Side-chain changes in a minibinder directed at the receptor HR3

An arginine, the second of an adjacent pair on a short helix, was the most distinctive residue of the site studied here, offering both a positive charge and a long stem for a partner to rest against. It belonged to the probable nuclear hormone receptor HR3 of bilaterian animals, represented by a sequence that may cover a single domain.

The target sequence was: MTQIEIIPCKVCGDKSSGVHYGVITCEGCKGFFRRSQSSVVNYQCPRNKQCVVDRVNRNRCQYCRLQKCLKLGMSRDGE

The starting design, a minibinder of 80 residues, was: PSFLEGVLRLIDAHEGADSVDGLAQDIQNFAERFAESVSSREAEDRAYLQANDLVDVIDKSDSPEEARRRARRLAEALLQ

Nothing was tested at the bench, and all structures and effects on binding were computed predictions. At each step a script altered the best design so far, called the reference.

The first step combined Q25L, Q28Y and L49Y: predicted binding deteriorated relative to the starting design. The first two changes lay in the binder's second helix and the other in its third. Neither design could be placed reliably on the target, so no contact explained the result and no single change could be blamed.

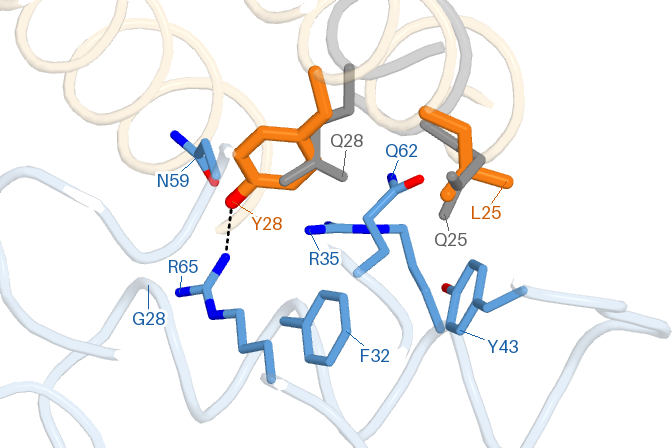
Q28Y and Q25L near target R35, Y43, N59 and Q62, with old side chains in gray, new ones in orange and target residues in blue. Dashes in these pictures mark polar contacts in a single prediction; only those that persist from model to model count as bonds in the text.

Compared with the reference, the L49R variant ranked higher for predicted binding and took its place. The binder now adopted a credible position, although the new arginine in the third helix formed no lasting contact with the target. Any benefit of exchanging a hydrophobic side chain for a charged one was presumably indirect.

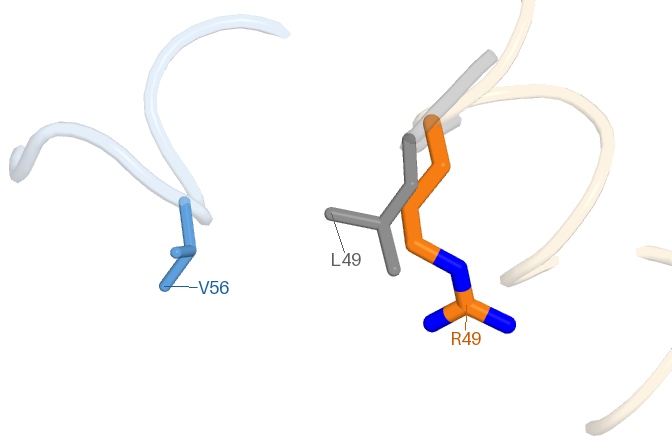
L49R beside target V56.

With A35G in the binder's second helix, predicted affinity decreased. The alanine had made no persistent contact, yet the glycine variant lacked a well-defined binding position. Glycine may have loosened the helix in this background, but the contacts offered no explanation.

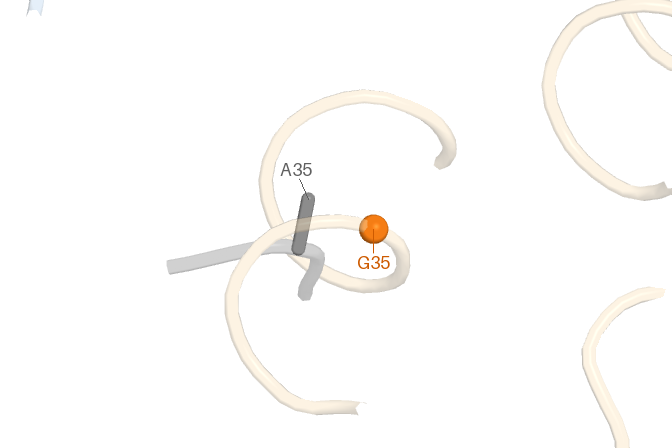
A35G, with no target residue near enough to be drawn.

When the binder acquired Q28A, the complex was predicted to be less stable. The glutamine, in the second helix, had formed a hydrogen bond with target N59, whereas the alanine variant could not be positioned with confidence. A methyl group was probably too short to reach this part of the target.

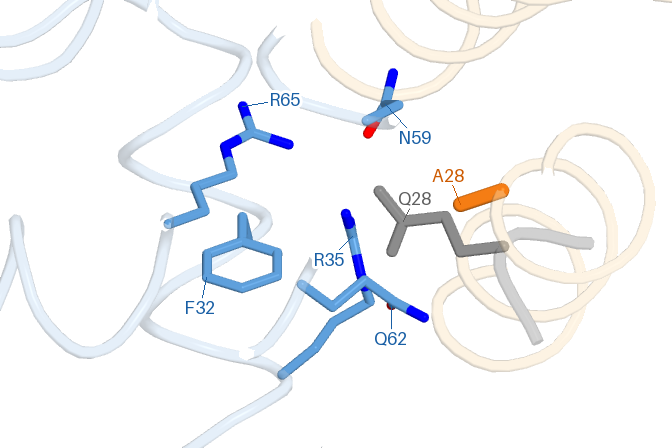
Q28A among target F32, R35, N59, Q62 and R65.

The V55E variant was assessed next, and its modelled binding was judged better. Valine, in the third helix, had only grazed target R35. Glutamate formed salt bridges with target R35, R58 and R65, while binder Q28 settled against target N59. A carboxylate appeared well suited to this cluster of positive charges, and the change was carried forward.

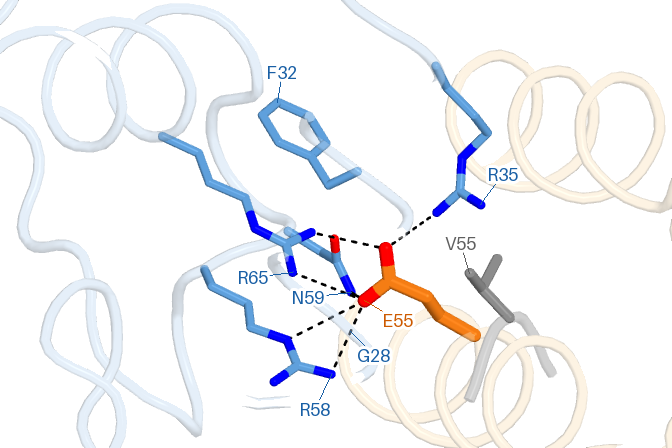
V55E among target R35, R58, N59 and R65.

The next change was N52W, and the result was predicted to be a far looser binder than the reference. From the third helix, the asparagine had hydrogen-bonded to target R58, N59 and the backbone of R55, while also lying against R58. With tryptophan no reliable complex emerged, suggesting that the bulky ring could neither fit against this target loop nor replace its polar bonds.

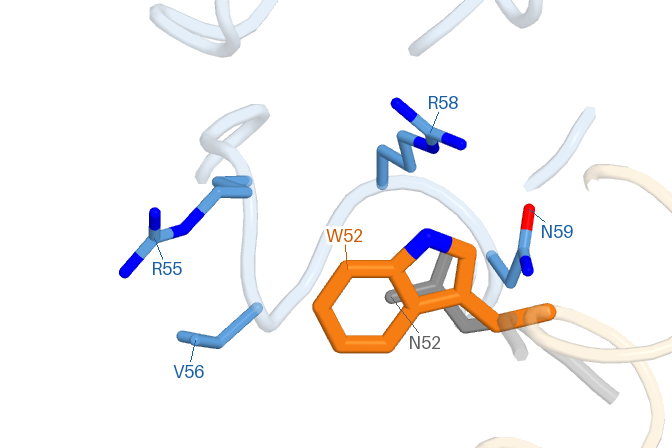
N52W beside target R55, V56, R58 and N59.

D59N followed, further along the third helix: computed binding weakened. Asparagine still rested against target E27 but lost the aspartate's salt bridge to target R35, as did binder D21. Binder Q28 gained a hydrogen bond to that arginine, and binder R41 no longer approached the like-charged target R60, but these adjustments apparently did not make up for the missing charge.

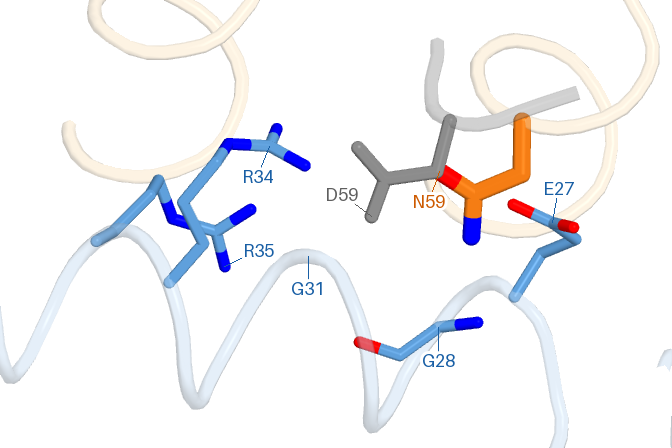
D59N near target E27, R34 and R35.

Set against the reference, the D21A variant ranked far lower for predicted binding. Aspartate in the second helix had formed salt bridges with target R34 and R35, whereas alanine kept only the packing against R35. Hydrogen bonds from binder Q25 to target Y43 and from binder E32 to target Q62 also disappeared. New contacts of binder E44 with target R60, and of binder D56 with the backbone of target G28, seemed poor compensation.

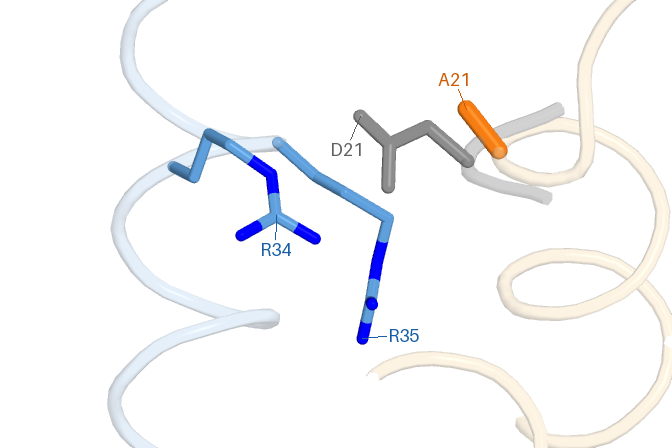
D21A beside target R34 and R35.

With D21E at the same position, predicted affinity fell. Glutamate preserved the salt bridges to target R34 and R35 and the packing on R35, and the only loss was the packing of binder Q28 against target N59. Charge alone thus seemed insufficient, and the longer side chain may have nudged the helix.

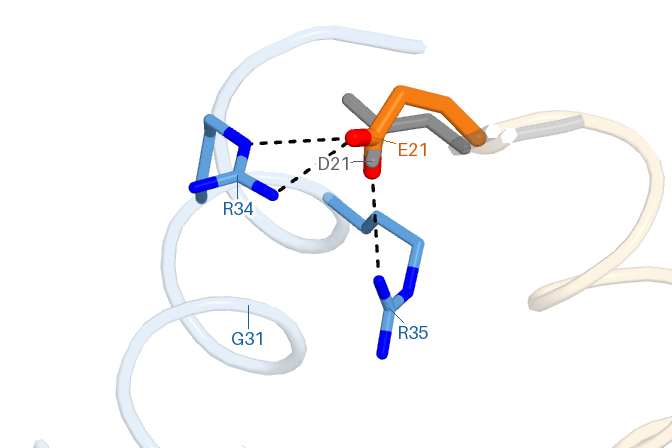
D21E near target G31, R34 and R35.

Once the binder carried D56E in its third helix, the complex was expected to be less stable. Aspartate had formed a salt bridge with target R58 despite lying near the negatively charged target D14. Glutamate stayed near D14 but lost the bridge, apparently retaining the repulsion without the attraction.

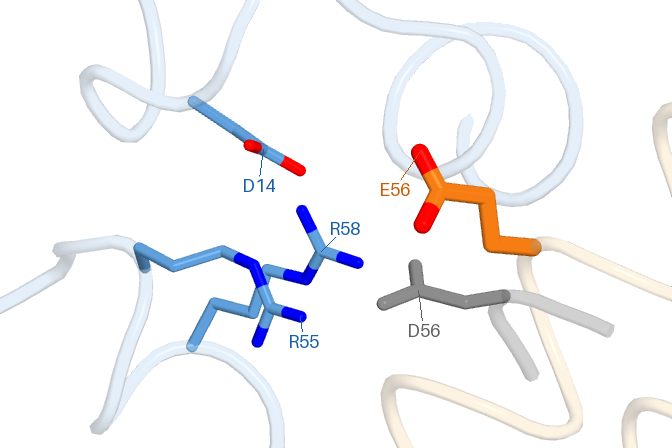
D56E near target D14, R55 and R58.

The D21W variant was then compared with the reference, and its modelled binding was judged far worse. In place of the aspartate's salt bridges to target R34 and R35, there was no dependable binding position at all. Together with the alanine result, this suggested that neither a small nor a large nonpolar group could stand in for the acid.

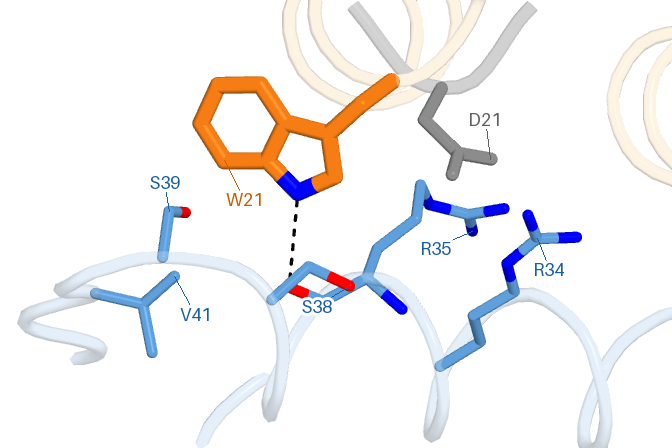
D21W near target R34, R35, S38, S39 and V41.

The change examined next was E55S, which gave a binder predicted to hold the target far more loosely. The glutamate had bridged target R35, R58 and R65, and the serine variant could not be placed reliably. Short and uncharged like the original valine, serine presumably could not engage the arginine cluster.

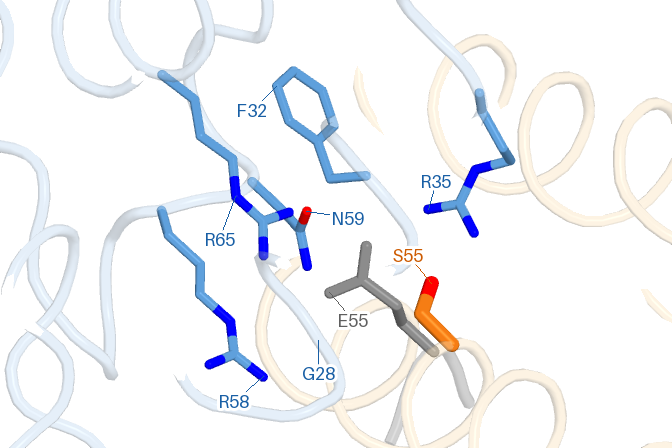
E55S among target R35, R58, N59 and R65.

A24I came next, in the second helix: predicted binding declined. Both alanine and isoleucine lay against target R35, so the contacts did not explain the difference. Crowding by the larger, branched side chain was one possibility.

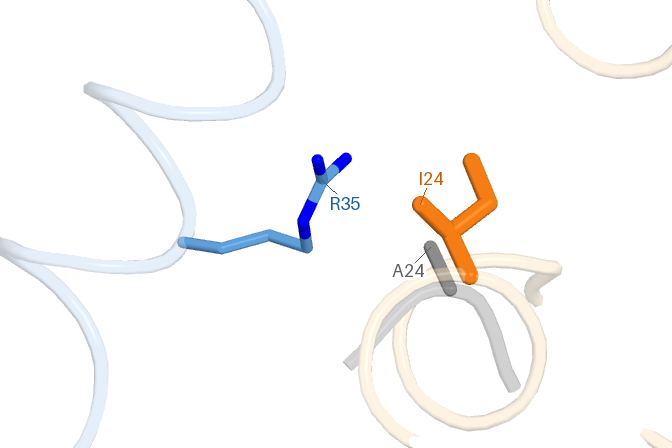
A24I beside target R35.

Relative to the reference, the Q28L variant ranked far higher for predicted binding and replaced it. Glutamine had hydrogen-bonded to the backbone of target N59 and leaned on target N59 and Q62, while leucine kept only the packing against N59. Binder N52 exchanged its hydrogen bond to target R58 for one to the backbone of target V56, and binder D21 lost its bridge to target R35. These contacts did not readily explain so large a gain. Leucine may have filled space that alanine could not, without the cost of burying a polar amide.

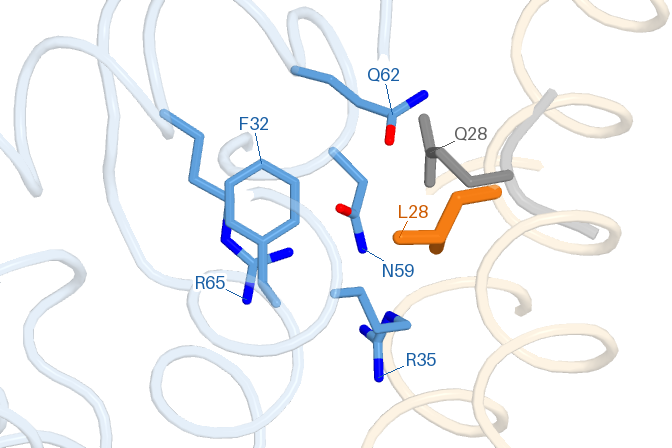
Q28L among target F32, R35, N59, Q62 and R65.

With D18K in a binder loop, predicted affinity roughly matched that of the reference. Neither side chain held a persistent contact with the target, which may explain why reversing the charge mattered little. The salt bridge between binder D21 and target R35 returned, but the change was not adopted at this step.

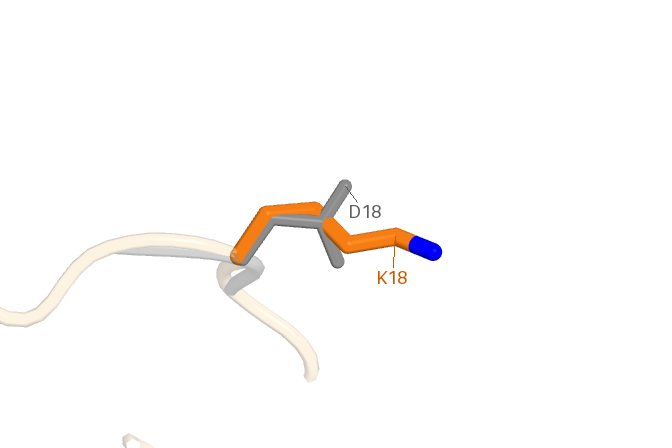
D18K, with no target residue near enough to be drawn.

When the binder acquired D18K, A35G and D45T together, the complex was predicted to be about as stable as before, and the reference stood. Binder positions 18 and 35 remained without lasting contacts. In the third helix, threonine gave up the aspartate's salt bridge to target R60 and merely brushed target V56. Binder E36 came to rest on target P46, while binder N52 gained packing against target R58 but lost its bond to the backbone of target V56. Gains and losses may have cancelled.

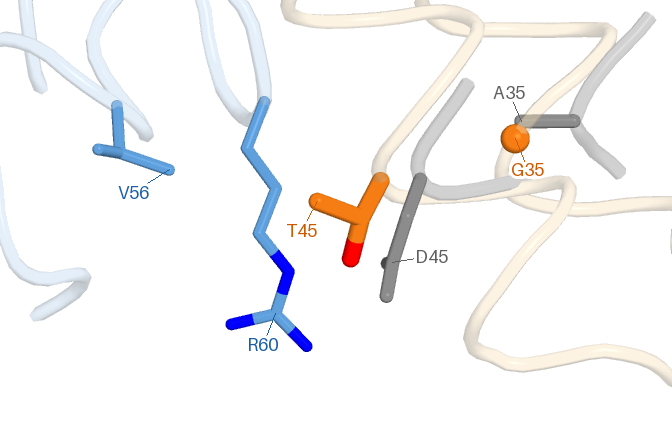
D45T and A35G, shown with target V56 and R60.

A variant combining D18K, A35G and E36V was assessed, and its modelled binding was judged better, so all three changes were kept. In the second helix, valine lay against target P46, where the reference's glutamate had made no stable contact, and glycine lightly touched target R47. The lysine still had no steady partner. Binder E32 also packed against target P46, and salt bridges formed from binder D21 to target R35 and from binder E44 to target R47. Binder D45 lost its bridge to target R60, and binder K60 its packing on target E27. A nonpolar valine against the proline ring was a plausible source of the gain, but E36V was never tested alone.

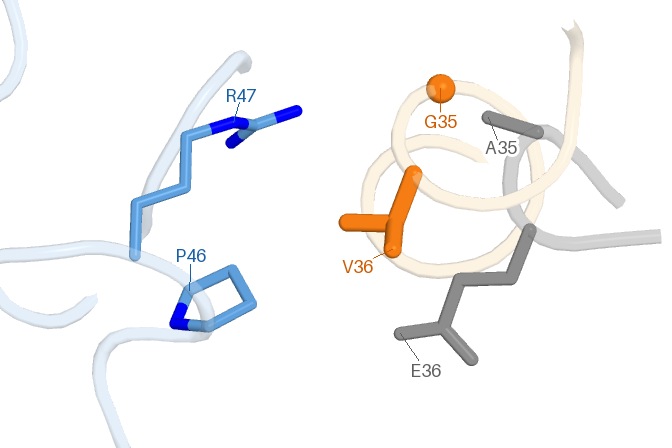
E36V and A35G, shown with target P46 and R47.

This variant was the best design overall. It carried D18K, Q28L, A35G, E36V, L49R and V55E, had a confidently modelled interface, and was predicted to bind far better than the starting design.

Its sequence was: PSFLEGVLRLIDAHEGAKSVDGLAQDILNFAERFGVSVSSREAEDRAYRQANDLEDVIDKSDSPEEARRRARRLAEALLQ

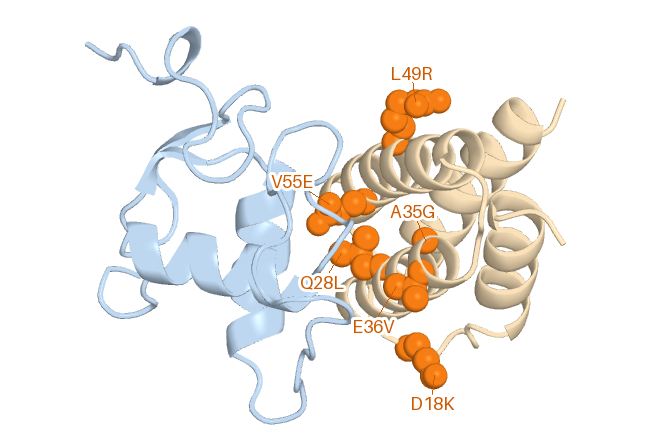
The final complex, with the target in pale blue, the binder in pale orange and side chains differing from the start as orange spheres.

Overall, the predictions favored a binder that presented acids from its second and third helices to the target's arginines. Binder E55 engaged target R35, R58 and R65, supported by binder D21 at target R34 and R35, binder D56 at target R58, and binder D59 at target R35. Length mattered as well as charge, since aspartate was preferred to glutamate at binder positions 21 and 56. Around these acids, the favored binder residues were asparagine at 52 for hydrogen bonds to the target loop, a small alanine at 24, and leucine at 28 against target N59. More tentatively, valine at 36 suited target P46. Binder Q25, N29, E32, E44 and Y48 completed the interface, although none was varied alone. The predictions argued against neutralizing binder positions 21, 55 or 59, adding bulk at 21, 24 or 52, and trimming position 28 to alanine.